# Designing a minibinder for a DUF3126 domain-containing protein

The target is a DUF3126 domain-containing protein: MPPAQLRGRRFSGKATPSQPAQEDPLDKTELRKLQGFLQEAFGNEGIKVTQGKRNPEDADVHFGQRQIGTISVDDEDGDRSFAFEMAIPVERPVLQDYLRRLFETDKLKIVARAKKTDSVELNHGDDFLGIISADDPKGKSFTLQMAILDFDLEAF

The starting minibinder is: GIYFRLIVEAKTKKGILEYELTFESEDENALENLKKELEEGLEFVKNFEFESPKEDIKAMKKFIRAFEKELKKVEKLLQ

Co-folded model of the target and the binder:
Amino acid sequence: MPPAQLRGRRFSGKATPSQPAQEDPLDKTELRKLQGFLQEAFGNEGIKVTQGKRNPEDADVHFGQRQIGTISVDDEDGDRSFAFEMAIPVERPVLQDYLRRLFETDKLKIVARAKKTDSVELNHGDDFLGIISADDPKGKSFTLQMAILDFDLEAF
Amino acid sequence: GIYFRLIVEAKTKKGILEYELTFESEDENALENLKKELEEGLEFVKNFEFESPKEDIKAMKKFIRAFEKELKKVEKLLQ
Repeated sequence: MPPAQLRGRRFSGKATPSQPAQEDPLDKTELRKLQGFLQEAFGNEGIKVTQGKRNPEDADVHFGQRQIGTISVDDEDGDRSFAFEMAIPVERPVLQDYLRRLFETDKLKIVARAKKTDSVELNHGDDFLGIISADDPKGKSFTLQMAILDFDLEAF
Repeated sequence: GIYFRLIVEAKTKKGILEYELTFESEDENALENLKKELEEGLEFVKNFEFESPKEDIKAMKKFIRAFEKELKKVEKLLQ
């Protein structure tokens, strides 16, 4: 009976070739799919995604009449993806309650990271959504970052 | 028996990072042992010290999604 063959971990220190930044703007189909994805991810059909007013290359994300964040395109590695960012103007102890009230759901969970004190995971139920990081060492505010991969949108 | 191999690459701020898991077992509990290895891999990537979560969140998501996808397949086979 052969033993289980364990994994390897490898760093590859490879210089990334210099390439010009090239990001096509979000199109109407992508905006609709991103809206559907965020609505399902947060369990809230009130989330709306529209073309950015300041930067038409980006999207604005609203809940009701409040703009809660922005989506930008991340295409630097040749795999088109999207980055959702949302400012969270509260301290760590009330972070979970703030988000549950903002999105009107009790399913959002803040999960401590084992070796990180300046960031936490955000989950919806057991599903990983993103990382919430302190904006400064005093922890007076936080920022949520979510990566949305191209294949995340295939079901929308 | 079970033979399983997972290779995931993602670009980080400091370069390309690769995670590889190879698993092979003829035990009757092979599938449950594979689940355990995948769970350990998922915890490892969630706690890996990426240089900047803001700049490396895409890489984190790629690794996490890879393990979550394989875990869902294994969990279906167990139930």

All structures and binding outcomes described here are computed predictions, not measurements.

## R65H

R65, in the binder's second helix, rests against the target's F151 and forms a salt bridge with its D152. Suppose it becomes histidine: what happens to binding?

It is predicted to improve. H65 keeps the F151 contact without the salt bridge, and binder K61 now reaches F151 too. A compact ring may suit this aromatic neighbor, though the contacts don't clearly explain the gain. This variant becomes the parent, the design that further mutations build on.

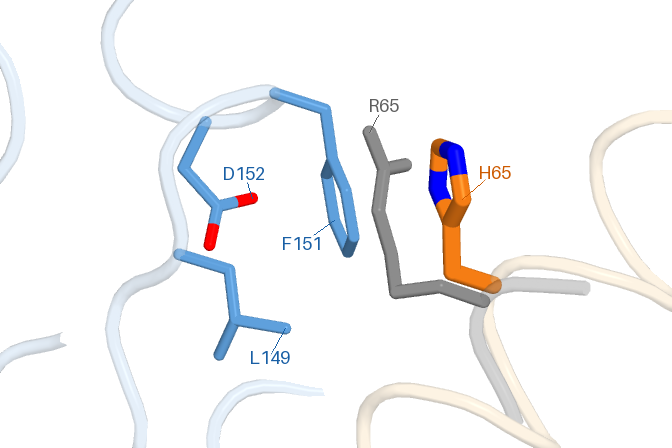
R65H beside target L149, F151 and D152, with the old side chain in gray, the new one in orange and target residues in blue. The close-ups each come from a single predicted structure, whose polar contacts are dashed; the text follows the consensus of the predictions, so the two can differ.

## P53D

P53, in the loop before the binder's second helix, lies against target I131. Is P53D harmful or helpful?

Helpful, according to the prediction. D53 has no stable target contact, but its neighbors find new ones: F50 makes a backbone hydrogen bond to target R113, E51 a salt bridge with target K116, and S52 a hydrogen bond to target S133. Some contacts earlier in the chain disappear. Removing the rigid proline may let the loop settle more favorably. P53D joins the parent.

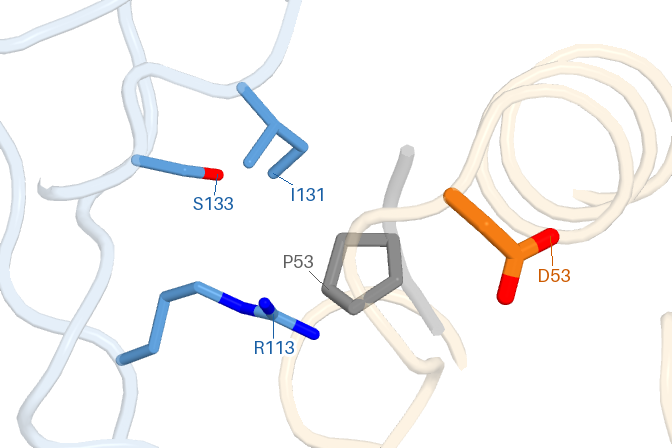
P53D with target R113, I131 and S133.

## E20N, E37W, F50D and K58L

Binder E20, in the second strand, grazes target R7 and G8, while E37, in the first helix, has no regular partner. F50 makes the loop's backbone bond to target R113. K58, in the second helix, pairs with target D74, hydrogen-bonds to S81 and leans on L149. Tighter or looser binding after all four mutations?

Much looser, as modelled, and the binder shifts. W37 reaches target M1 and N20 brushes target R9, but D50 loses the R113 bond. L58 sits against target D74 and A147 without lysine's polar interactions. Placing a greasy side chain beside an aspartate could be costly, but no single mutation can be blamed. The parent stays.

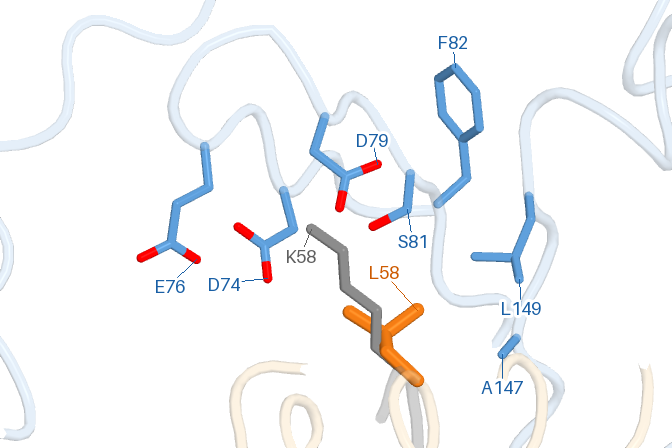
K58L with target residues including D74, S81, A147 and L149.

## E37R

In the parent, the first helix's E37 has no lasting contact with the target. Suppose arginine reverses its charge: what happens?

Little change in binding is predicted. R37 finds no steady partner either, which probably explains why its charge matters so little. The parent keeps E37.

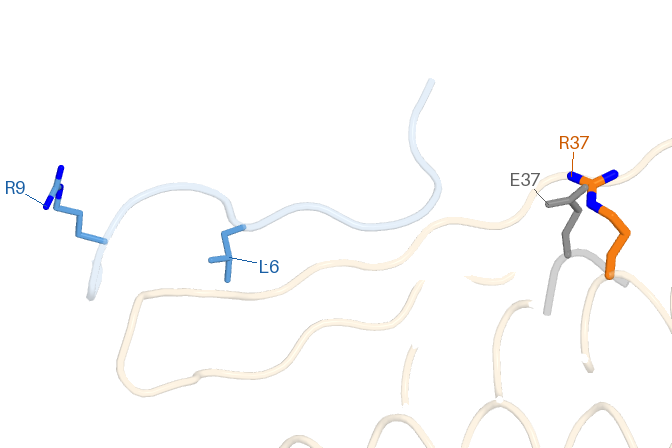
E37R with target L6 and R9.

## K58R

Binder K58 reaches from the second helix to target D74, S81 and L149. Does K58R harm or help?

Neither, the prediction suggests. R58 retains the S81 hydrogen bond and the L149 contact, and its salt bridge moves to target D79. This acidic patch seems to accept either long, positive side chain. K58 stays.

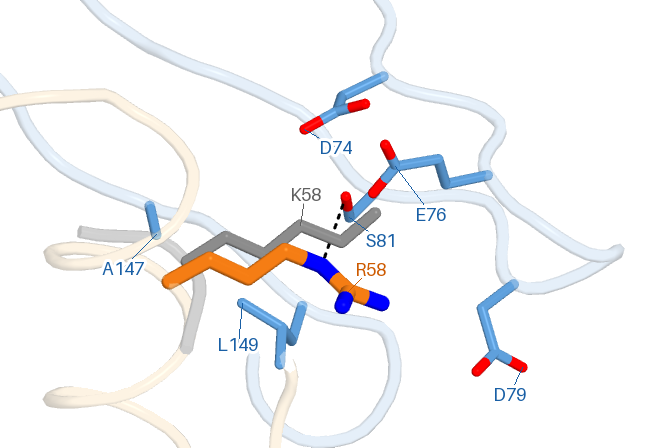
K58R with target residues including D74, D79, S81 and L149.

## F50Y

F50, in the binder's loop, has a backbone hydrogen bond with target R113. Tighter or looser after F50Y?

Neither, really, in the model. Y50 keeps that bond, consistent with an interaction that doesn't directly use the ring. Nearby, binder S52 switches its hydrogen bond from target S133 to R113. The mutation is not carried forward.

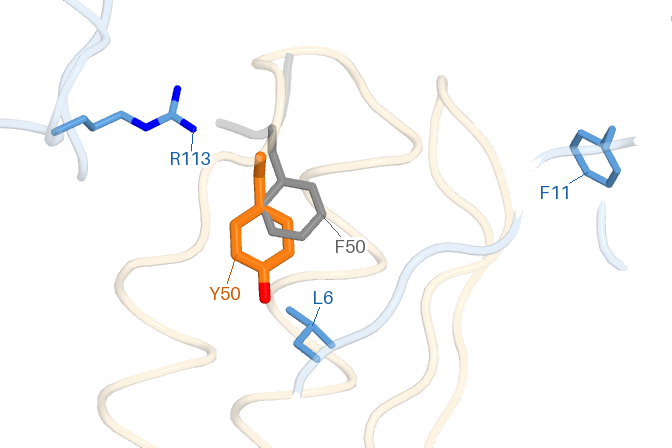
F50Y with target L6, F11 and R113.

## K62A

K62, in the binder's second helix, forms a salt bridge with target D79 and lies against L149. What would happen if it were trimmed to alanine?

Predicted binding hardly moves. A62 only skims target L149 and F151, so the lysine's contacts look dispensable. Salt bridges often add little when water competes for both charges, which may be the case here. The parent is unchanged.

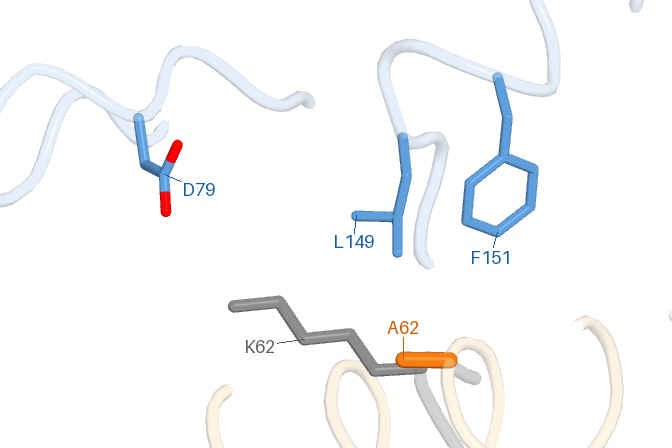
K62A with target D79, L149 and F151.

## I16Q, Y19W, K46Y and S52T

In the binder's second strand, I16 grazes target S12 and Y19 rests on target G8. K46, in the first helix, just reaches target E121 and D126, and the loop's S52 hydrogen-bonds to target S133. Is this set of mutations harmful or helpful?

Helpful, by the computed result. Q16 lightly touches target F11, S12 and K14, W19 lies against target R9, and Y46 settles on target E121. T52 sits against target S133 and makes a backbone hydrogen bond to Q145.

Aromatic rings offer broad surfaces to long side chains like arginine and glutamate, and threonine's branch may steady the loop. This variant cannot separate those effects. All four mutations enter the parent.

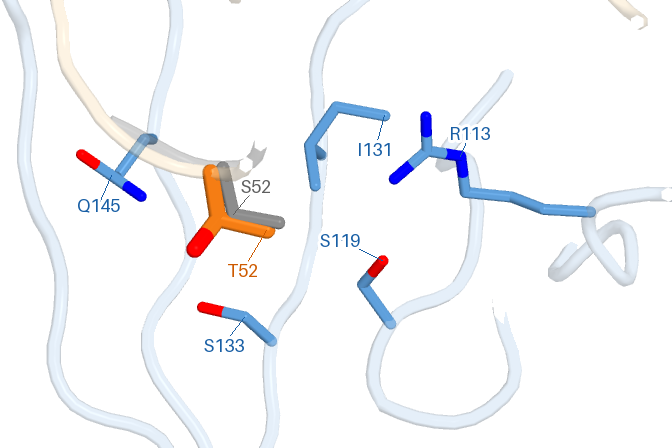
S52T with target R113, S119, I131, S133 and Q145.

## H65R

H65, in the binder's second helix, contacts target F151. Tighter or looser with arginine back in its place?

About the same, as predicted. R65 touches target L149 and F151 and restores the salt bridge to D152, while other contacts rearrange. Histidine's earlier advantage seems to depend on the rest of the binder. The parent retains H65.

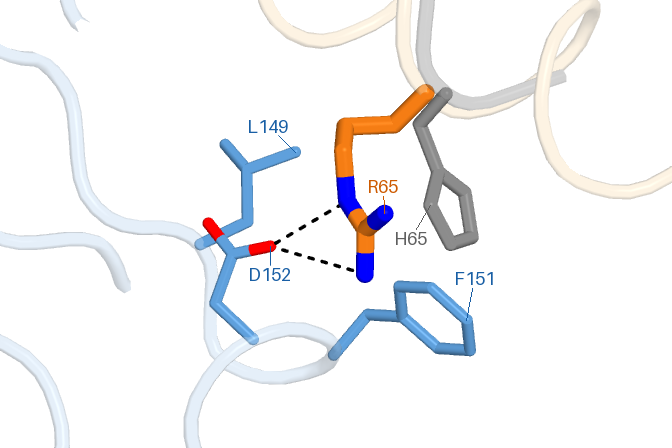
H65R with target L149, F151 and D152.

## K58N

Binder K58 still engages target D74, S81 and L149. Suppose the shorter, neutral asparagine replaces it: how does binding respond?

Very little, the model suggests. N58 keeps only the L149 contact, but binder K54, a helical turn away, takes over the salt bridge to D74. That substitution of partners may be why position 58 can do without a charge. K58N is left out of the parent.

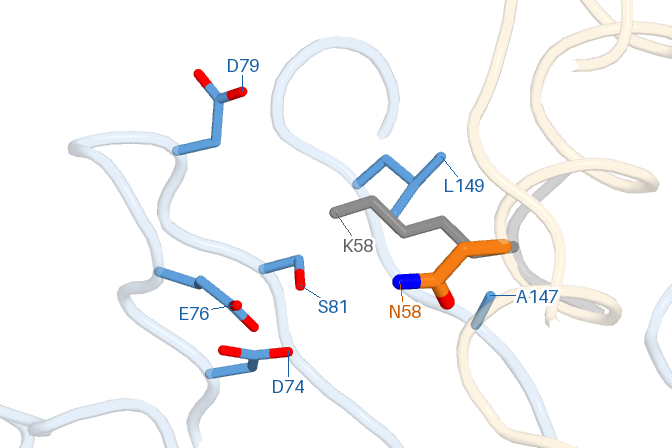
K58N with target residues including D74, S81 and L149.

## K54W

K54, near the start of the binder's second helix, hydrogen-bonds to target S72 and nestles against A83. Is K54W harmful or helpful?

Very harmful to predicted binding. W54 spreads over target A83, Q145, M146 and A147, but the binder moves. Its Y46 leaves target E121, and its T52 loses both target S133 and the backbone bond to Q145. The bulky ring probably cannot fit against these strands without displacing the loop. The parent keeps K54.

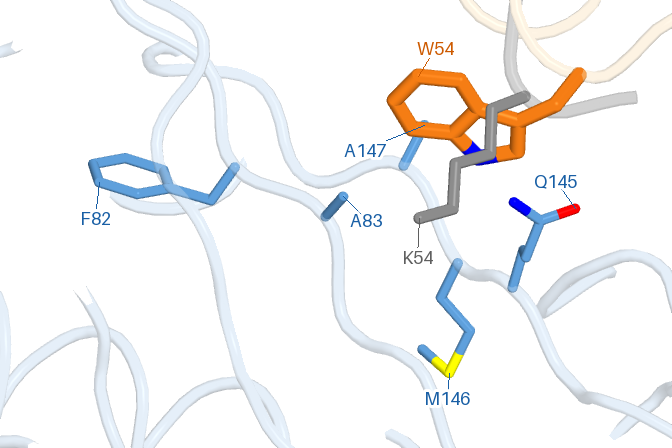
K54W with target F82, A83, Q145, M146 and A147, the parent overlaid on the variant's pose.

## Q16T, Y46R, T52S and I64Q

Binder Q16 skims target F11, S12 and K14, Y46 rests on target E121, and T52 engages target S133 and Q145. I64, in the second helix, lies against target F128. Tighter or looser with these four mutations?

Far looser, in the prediction. T16 has no steady contact, and R46 only brushes target E121 and D126 despite its complementary charge. S52 hydrogen-bonds to target R113 and S119, giving up Q145. Q64 still meets F128, though a polar amide is probably a poorer partner for that ring. Any of these changes could contribute, and none is kept.

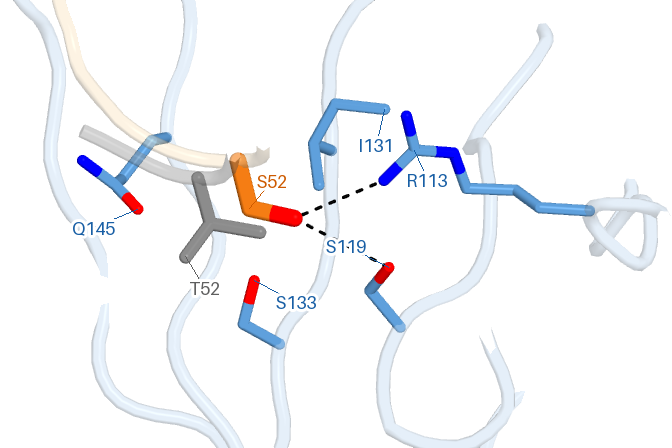
T52S with target R113, S119, I131, S133 and Q145.

## E18Y

E18, in the binder's second strand, makes only glancing contact with target R10. What if it becomes tyrosine?

Binding is expected to stay much the same. Y18 lies against target F11, a reasonable aromatic pairing, and the contacts don't reveal why it brings no benefit. E18 remains.

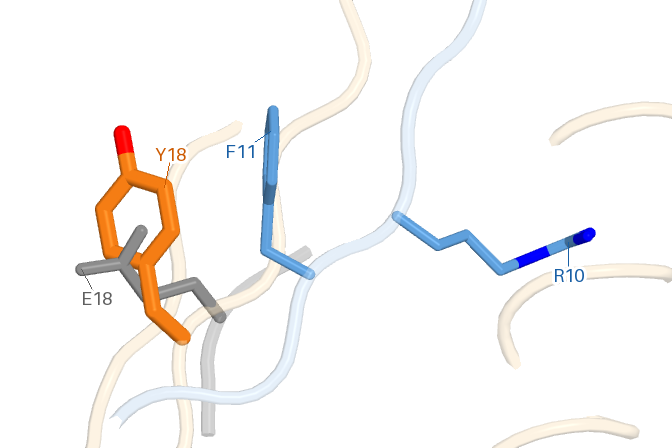
E18Y with target R10 and F11.

## E37Y, F50I, K54R and I64L

In the current parent, E37 touches target L6, F50 bonds to target R113, K54 meets target S72 and A83, and I64 rests on target F128. Are these mutations together harmful or helpful?

Strongly harmful, as computed. The binder can no longer be placed reliably on the target, so there are no new contacts to interpret. Crowding at position 54 would be consistent with K54W, but the other mutations could equally be responsible. The parent stands.

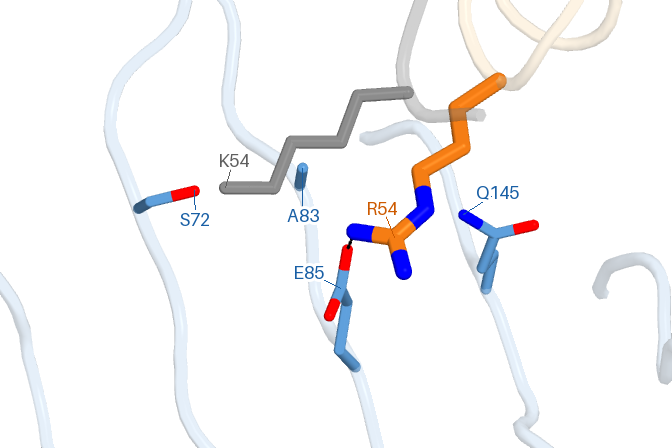
K54R with target S72, A83, E85 and Q145.

## Q16T, W19Y, F50Y and T52S

On the binder's second strand, Q16 grazes target F11, S12 and K14, and W19 lies on target R9. In its loop, F50 bonds to target R113, and T52 meets target S133 and Q145. Tighter or looser after this combination?

Predicted binding is much looser. T16 and Y19 make only faint contacts, Y50 keeps its backbone bond, and S52 again turns to target R113 and S119.

F50Y alone was neutral in an earlier parent. Both variants carrying T52S lose the Q145 bond and fare far worse, which suggests that threonine helps position the loop. However, both also carry Q16T and alter an aromatic contact, so the cause is unresolved. The parent is retained.

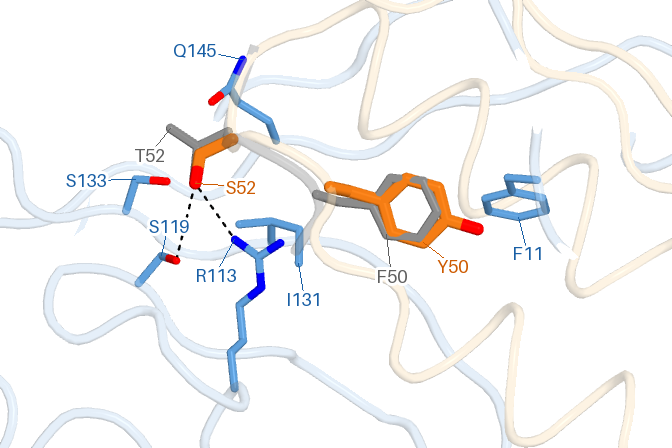
T52S and F50Y with target residues including F11, R113, S119, S133 and Q145.

## K62M

In this parent, the second helix's K62 simply leans on target L149. Suppose methionine takes its place: what happens?

The prediction shows little difference. M62 makes the same contact, presumably because its flexible, nonpolar chain stands in for lysine's hydrocarbon stem. The parent keeps K62.

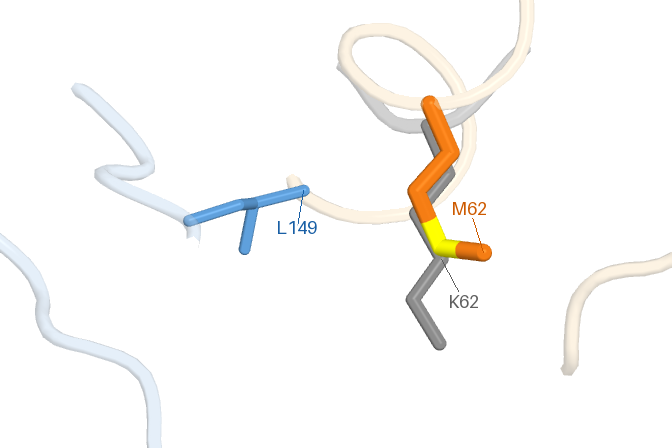
K62M with target L149.

## The resulting design

The best design combines R65H, P53D, I16Q, Y19W, K46Y and S52T. It is predicted to bind far better than the start, with a confidently modelled interface.

Its sequence is: GIYFRLIVEAKTKKGQLEWELTFESEDENALENLKKELEEGLEFVYNFEFETDKEDIKAMKKFIHAFEKELKKVEKLLQ

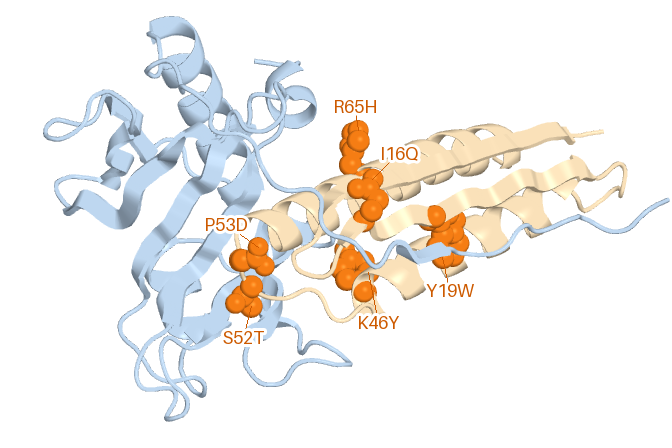
The whole final complex, with the target in pale blue, the binder in pale orange and side chains that differ from the start as orange spheres.

## What this target wants from a binder

The predictions favor a binder loop that makes backbone hydrogen bonds from position 50 to target R113 and from 52 to target Q145, with E51 pairing with target K116. Aspartate is preferred to proline at 53, phenylalanine and tyrosine both serve at 50, and threonine looks better than serine at 52, although it was never tested alone.

Along the binder's second helix, they favor lysine at 54 and hydrophobic I57, M60 and I64 over the target's I131 and F128 patch. K61 lays its stem along target A147, L149 and F151 and pairs with D152. Of these, positions 57, 60 and 61 were never varied, so their roles rest on contacts alone. Binder W19 and Y46 add aromatic surfaces against target R9 and E121, with support only from combined mutations.

There is more freedom at binder positions 18 and 62. Position 58 accepts lysine, arginine or asparagine, and 65 takes histidine or arginine in the final design. The predictions argue against tryptophan at 54, and for caution with combinations that pull the loop away from its backbone bonds, even when they add contacts elsewhere.